Designing a nanobody against a HicA family toxin

The target is a bacterial addiction module toxin of the HicA family, with this sequence: MPKLPALTAKELVRVLKRTGFQEDRQKGSHLILIHPTTKRRAVVPVHAGRTLKLPLLRTIIEKDMGITVAEFLRLLKRH

The binder is a nanobody (VHH), which starts as: QVKLEESGGGLVQAGGSLRLSCAASGSLSSNYIVGWFRQAPGKEREFVADILYRFDGAYYADSVKGRFTIYRDNYKNTVYLQMNSLKPEDTAVYYCNAYNWRTGADYWGQGTQVTVSS

Predicted complex (target, then binder):
Amino acid sequence: MPKLPALTAKELVRVLKRTGFQEDRQKGSHLILIHPTTKRRAVVPVHAGRTLKLPLLRTIIEKDMGITVAEFLRLLKRH
Amino acid sequence: QVKLEESGGGLVQAGGSLRLSCAASGSLSSNYIVGWFRQAPGKEREFVADILYRFDGAYYADSVKGRFTIYRDNYKNTVYLQMNSLKPEDTAVYYCNAYNWRTGADYWGQGTQVTVSS
Repeated sequence: MPKLPALTAKELVRVLKRTGFQEDRQKGSHLILIHPTTKRRAVVPVHAGRTLKLPLLRTIIEKDMGITVAEFLRLLKRH
Repeated sequence: QVKLEESGGGLVQAGGSLRLSCAASGSLSSNYIVGWFRQAPGKEREFVADILYRFDGAYYADSVKGRFTIYRDNYKNTVYLQMNSLKPEDTAVYYCNAYNWRTGADYWGQGTQVTVSS
């Protein structure tokens, strides 16, 4: 199994905020976040109680946040 | 710049079906969320369904789950809303929306009327 655990949108947003992203707006089913310094944007589908599909989660980590999965896992564990 | 043209609205009996089309004049990239909102008289515009183009994921408001299906045809640069088992409470003007989540650009169509008679 992949090392990346299943996460809800809330759990992912918590990590995004710890790295400096701020909620910008919700558009339809999607929460948009922006990092005010780097201007990076993340788009997170929000469905209460559901976990994000792993390919989408990986894309958000690697493309939107611009970090490795290993680095994300360290942040998830409150390092 | 993106221009959106809705079509397919009309009058239909309760229990019937309609398919709405939203043709885009501009290229829709992976940076877009494209979907449908609706507004009934005296009510605020509400979310119906959308597609996150990056992932090709379809999402629905609870009130339409199981009855409506949103999908796209990249060849025709068009997004469709198949509406089945229509109810009078689905009566509204339906608006297509294309939102570029990377730039904040927000495009709306003119709307198409859907009327569901009992």

Residues are numbered sequentially along each chain, without an antibody numbering scheme. All structures and changes in binding are computed predictions, and none has been checked by experiment.

The site spans target strands carrying K27, H30, I32, R41 and V43, a loop at G28 and S29, and a helix bearing L56, T59 and D64. In the starting model, the binder's CDR2 sets D50, L52 and Y59 around target H30, while its R54 and F55 reach the helix. CDR3 lays Y99 and W101 across the strands and meets target K27 with N97 and D106. Each trial makes substitutions in the reference, the best binder so far, which at first is the starting design.

Trial 1 makes L52T and T103H, and the variant ranks far lower. In the reference, L52 rests against target H30 and V43, while T103 only grazes target R41. The variant cannot be placed reliably, so its contacts are unknown. Threonine is shorter and more polar than leucine and may cover that patch poorly, although the histidine could also be responsible.

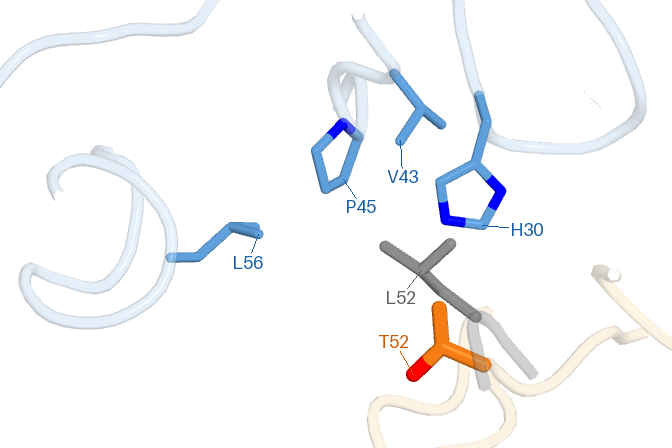
L52T near target H30, V43 and L56, overlaid on the reference pose, with the old side chain gray, the new one orange and target residues blue. The close-ups each come from a single predicted structure, whose polar contacts are dashed; the description keeps to bonds found in a majority of the models.

Trial 2 pairs T103S with D106R and is expected to reduce affinity sharply. Binder D106 forms a salt bridge with target K27, whereas T103 hardly engages the target. No dependable complex emerges for the variant. A plausible cause is the charge reversal, which would put a positive arginine beside a positive lysine.

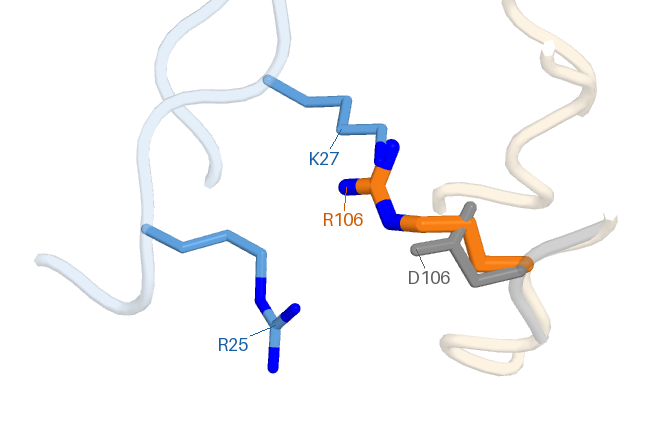
D106R near target R25 and K27, overlaid on the reference pose.

Trial 3 introduces L52R, R54P and Y99L, and ranks far below the reference. Besides the packing of L52, it gives up R54, which lies against target T59 and pairs with target D64, and the Y99 ring, which covers target R25, K27 and I32. Proline also restricts the CDR2 backbone. With no reliable structure, these possible costs cannot be separated.

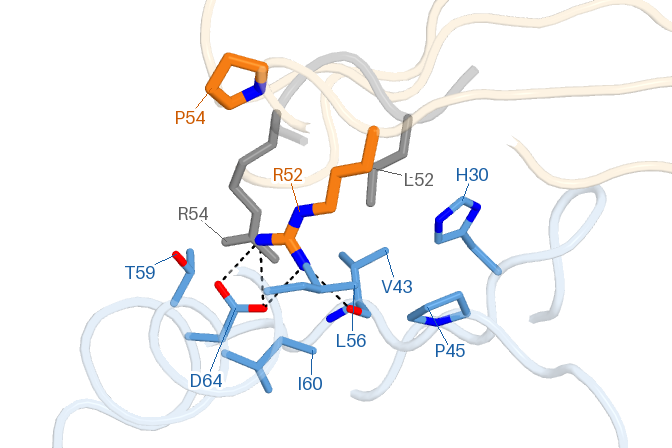
L52R and R54P with target H30, V43, L56, T59 and D64.

Trial 4 combines G57S and G104N, and the variant ranks higher. Position 57 makes no consistent contact as either glycine or serine. G104 only brushes target R41, but N104 forms a hydrogen bond with it. An amide oxygen suits the donor groups of arginine, so this bond is a likely source of the gain, though replacing either glycine might also steady a loop. Both substitutions enter the reference.

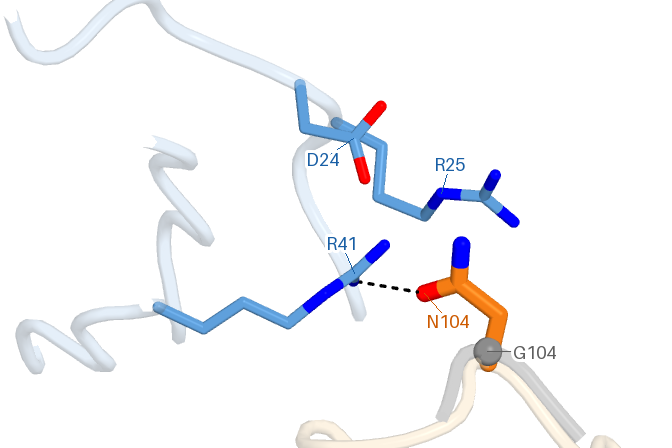
G104N with target D24, R25 and R41.

In trial 5, F55D and W101Y together are expected to reduce affinity. F55 lies against target P55, L56 and T59, whereas D55 scarcely reaches L56. Like the tryptophan, Y101 contacts target I32 and V43 and makes a backbone hydrogen bond to target R41, but it no longer packs against that arginine. Binder L52 also loses contact with target H30. Thinner packing across this particular complex may explain the result, and the reference stays as it is.

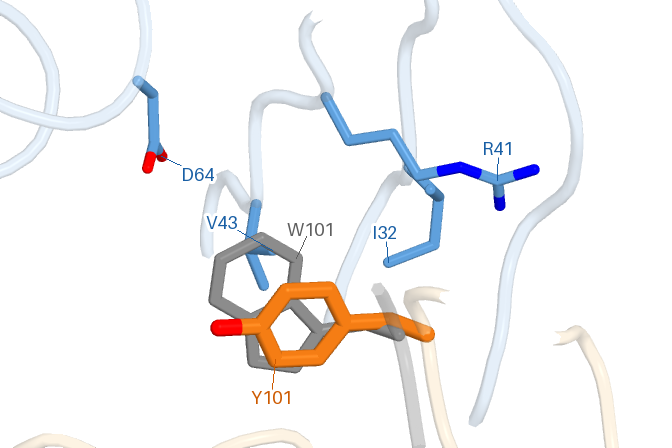
W101Y with target I32, R41, V43 and D64.

Trial 6 makes D50Y, Y59F and W101Y, and ranks much lower. In the reference, D50 hydrogen-bonds to target S29, including its backbone, and to target H30. Binder Y59 lies over both residues and extends to target P45 and H47. The variant's position is uncertain, but a bulky ring at 50 would probably disrupt the bonds made by the compact carboxylate. The other two substitutions cannot be judged separately.

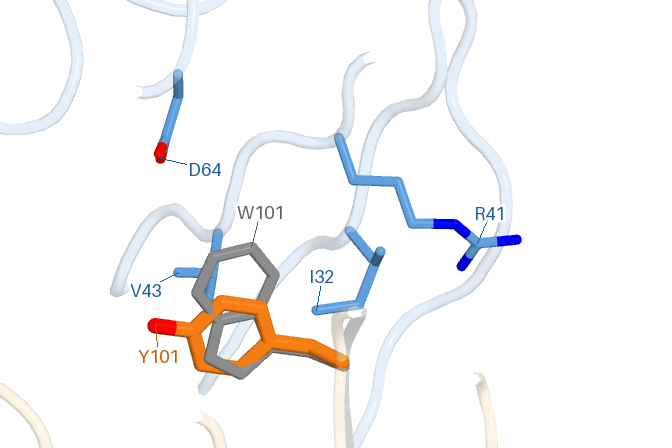
W101Y near target I32, R41, V43 and D64, overlaid on the reference pose.

With D50G, Y59L and Y99I, trial 7 is expected to reduce affinity greatly. Glycine has no side chain to bond with target S29 and H30, and two broad rings that lie on the target become smaller aliphatic groups. The modelling finds no convincing complex, perhaps because polar bonds and packing surface are removed together.

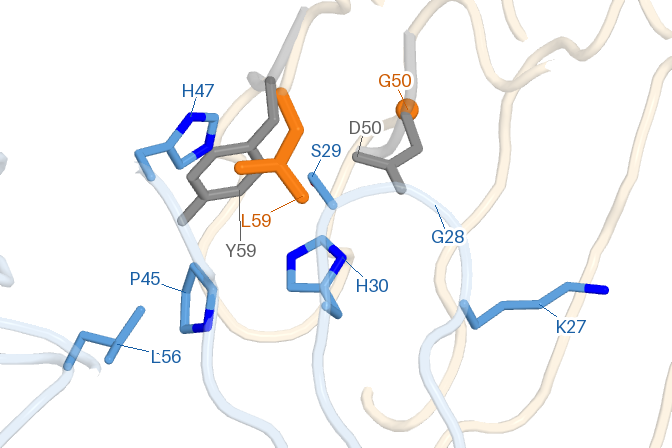
Y59L and D50G near target S29, H30, P45 and H47, overlaid on the reference pose.

Trial 8 joins W101Y to R102G, and the variant ranks far lower. Both original residues make backbone hydrogen bonds to target R41, and there is no trustworthy model of the new contacts. Such bonds can in principle survive a change of side chain, so the known contacts do not explain a drop this large.

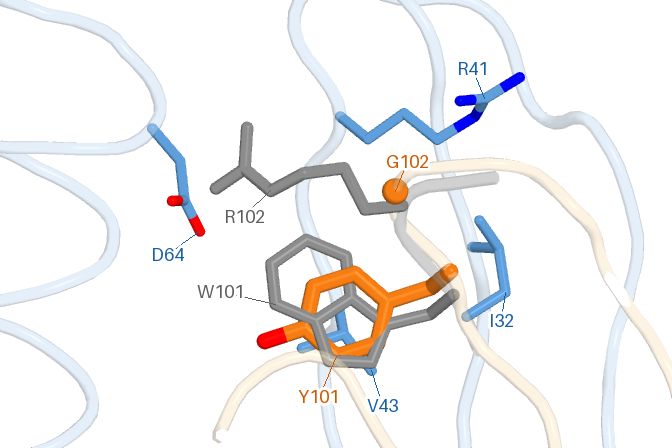
W101Y and R102G with target I32, R41, V43 and D64.

Trial 9 tests D50R, R54M and Y59F, which rank far below the reference. Arginine at 50 replaces a small acceptor beside target S29 and H30 with a long positive donor. Methionine at 54 cannot form the salt bridge to target D64, and position 59 loses its hydroxyl. No binding mode is clear, but the result again fits a preference for aspartate at 50.

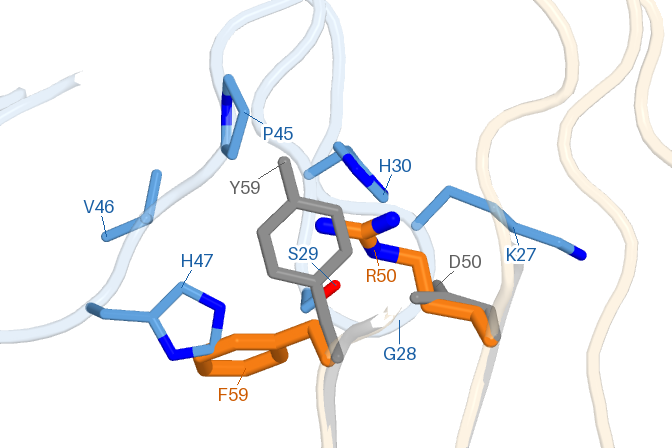
Y59F and D50R near target S29, H30, P45 and H47, overlaid on the reference pose.

Trial 10 makes I33V and D106S, and a large reduction in affinity is expected. V33 still touches target H30, as the isoleucine does. S106 holds target K27 by a hydrogen bond in place of the salt bridge, and binder N97 loses its own bond to that lysine. The weaker hold on target K27 is the most visible explanation, suggesting that a neutral polar group is a poor stand-in for a charge here.

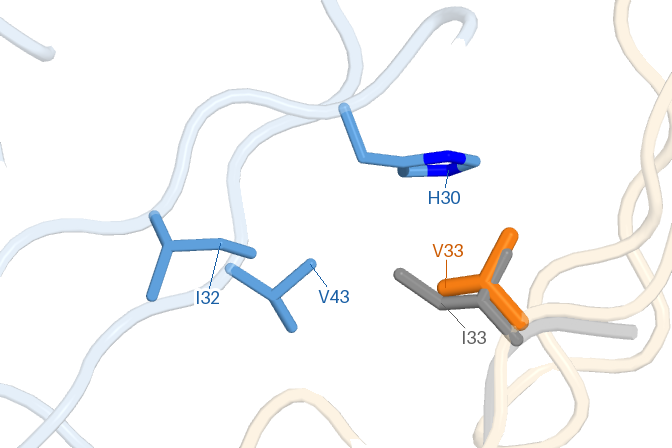
I33V with target H30, I32 and V43.

Trial 11 brings in D50N, N97F and D106N, and ranks much lower. The original residues bond to target S29, H30 and K27, but the variant docks differently. N50 now hydrogen-bonds to target R40 and the backbone of target T38, while F97 and N106 merely skim target T37. These bonds belong to another arrangement, so they do not add to the original interface. The shift suggests that the three polar residues, as a group, help orient the binder.

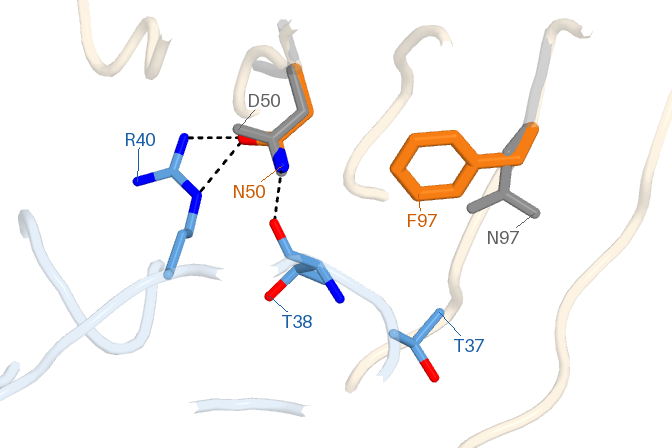
D50N and N97F near target T37, T38 and R40, with the reference binder overlaid on the variant's pose.

In trial 12, Y59L and R102W are expected to reduce affinity substantially. Leucine may be unable to match the flat surface that Y59 spreads over target S29, H30, P45 and H47. Tryptophan adds a bulky ring at a position that bonds to target R41 through the backbone. Either could matter, and the complex is too uncertain to tell which.

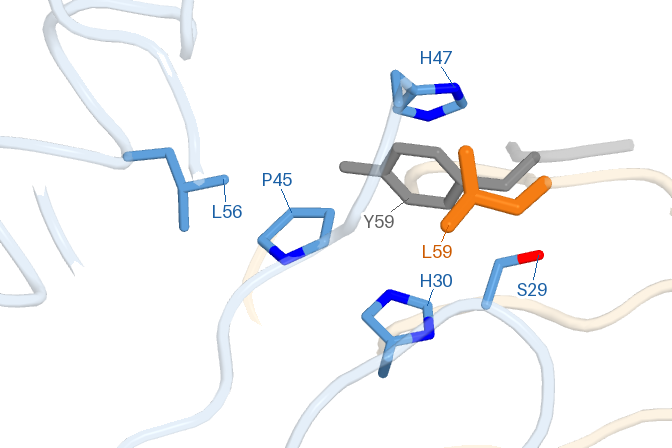
Y59L with target S29, H30, P45 and H47.

Trial 13 combines Y59H with N104T and ranks far lower. H59 still contacts target S29 and H47, and gains a hydrogen bond to the latter, but loses the tyrosine's packing against target H30 and P45. T104 only grazes target D24 and R41, without the asparagine's hydrogen bond, and binder W101 loses its backbone bond to target R41 as well. The new bond apparently cannot offset these losses.

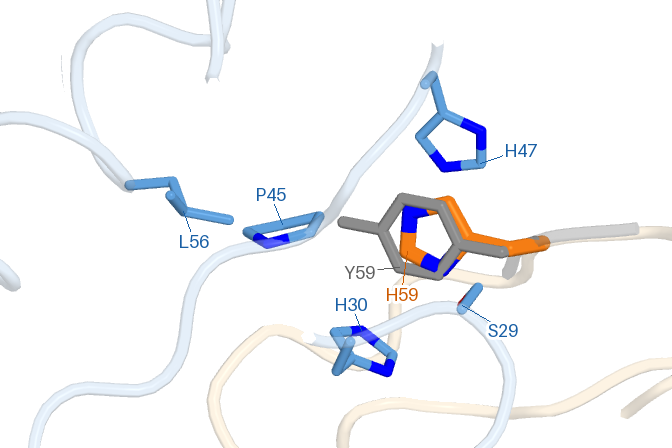
Y59H with target S29, H30, P45 and H47.

Trial 14 makes Y99R and D106Y, and is expected to reduce affinity markedly. In the reference, Y99 packs along target R25, K27 and I32, while D106 balances the lysine's charge. The variant has no well-defined placement. Adding a positive charge and removing a negative one probably makes CDR3 a poor match for this basic surface.

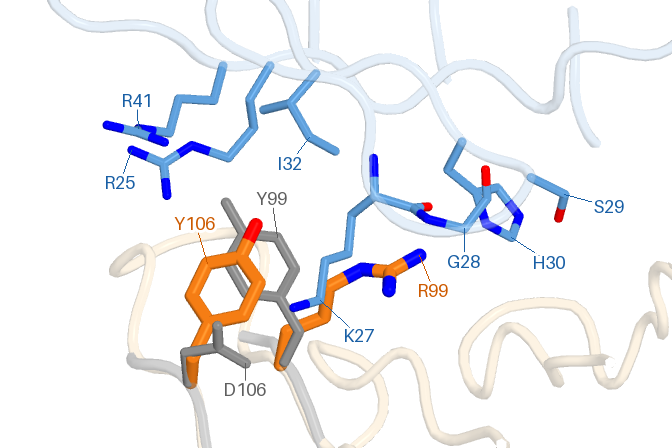
Y99R and D106Y near target R25, K27, I32 and R41, overlaid on the reference pose.

Trial 15 pairs F55D with R102G and is expected to enhance affinity. D55 exchanges the phenylalanine's packing against target P55, L56 and T59 for a glancing contact with L56. G102 keeps the backbone bond to target R41, so that bond does not need the binder's arginine side chain. The contacts do not explain the gain, although a more negative binder may suit a target rich in lysine and arginine. Each substitution has previously ranked lower in company with W101Y, which shows how little a pair reveals about either member. Both are carried into the reference.

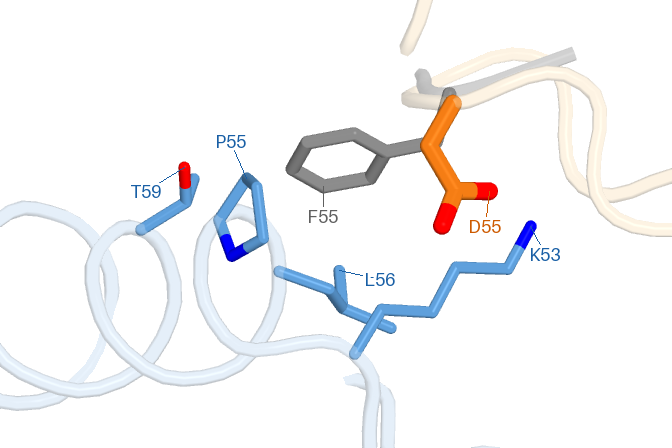
F55D with target K53, P55, L56 and T59.

Trial 16 introduces N97S and Y99I, and the variant ranks lower. S97 preserves the hydrogen bond to target K27. I99 still lies against target R25 and K27 but loses target I32. Elsewhere, binder F37 and W108 gain contact with target K27, and D106 gains a salt bridge to target R25. These additions are not enough, possibly because the tyrosine's reach to target I32 matters more.

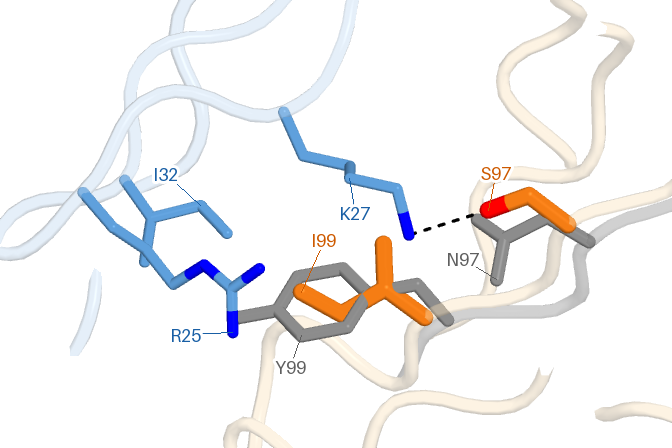
Y99I and N97S with target R25, K27 and I32.

Trial 17 makes Y32F, R54T and W101Y, and ranks higher than the reference. Binder position 32 has no consistent contact before or after. T54 gives up the salt bridge to target D64 and rests against target L56 and T59. Y101 retains the tryptophan's contacts, adds packing with target A42 and D64, and hydrogen-bonds to target K63 and D64. Binder N31 also bonds to target K63, and D55 settles against target L56. Y99 trades its packing with target R25 for a hydrogen bond to target R41, while G102 loses its backbone bond.

Every earlier variant with W101Y ranks lower, and each of them retains R54. One inference is that shortening residue 54 frees target D64 for the tyrosine hydroxyl, though no variant isolates this effect from Y32F. All three substitutions are kept.

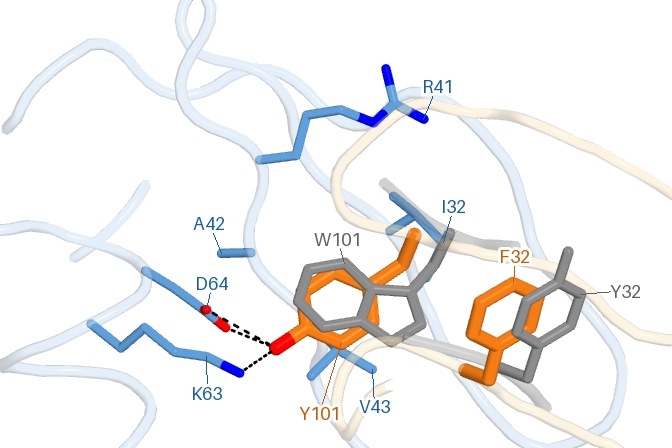
W101Y and Y32F with target I32, R41, A42, V43, K63 and D64.

The best design overall comes from trial 17. It carries Y32F, R54T, F55D, G57S, W101Y, R102G and G104N, ranks far higher than the start, and has a confidently predicted interface. Its sequence is: QVKLEESGGGLVQAGGSLRLSCAASGSLSSNFIVGWFRQAPGKEREFVADILYTDDSAYYADSVKGRFTIYRDNYKNTVYLQMNSLKPEDTAVYYCNAYNYGTNADYWGQGTQVTVSS

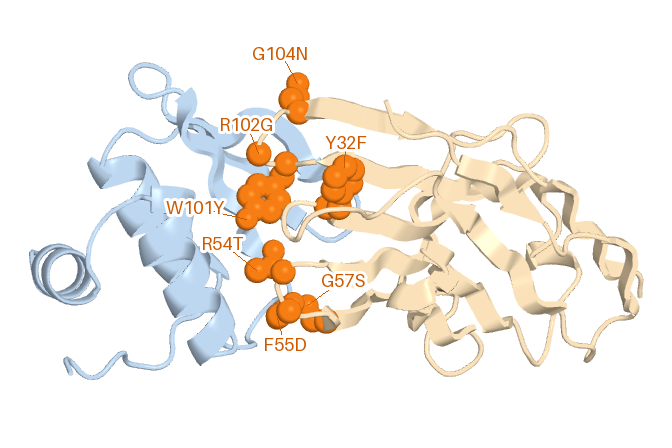
The whole final complex, with the target pale blue, the binder pale orange and side chains that differ from the start as orange spheres.

Because every trial changes several residues, the preferences at single positions remain inferences. Around target S29 and H30, the predictions favor a binder with a compact carboxylate at 50, a hydrophobic leucine at 52 and a broad tyrosine ring at 59. At target K27 they favor a negative charge at 106, a small hydrogen-bonding residue at 97, and a tyrosine at 99 that also reaches target I32. Target R41 is well served by a backbone bond from binder position 101 and an asparagine at 104, while 102 can do without a side chain. Toward the target helix, the favored combination is tyrosine at 101 with the short threonine at 54, and position 55 need not be aromatic.

The predictions disfavor combinations that neutralize or reverse the binder's charges at 50 and 106, replace its tyrosines at 59 and 99, or put a polar residue at 52. They leave more freedom at 54, 55, 101 and 102, where the value of a substitution appears to depend on the others that accompany it.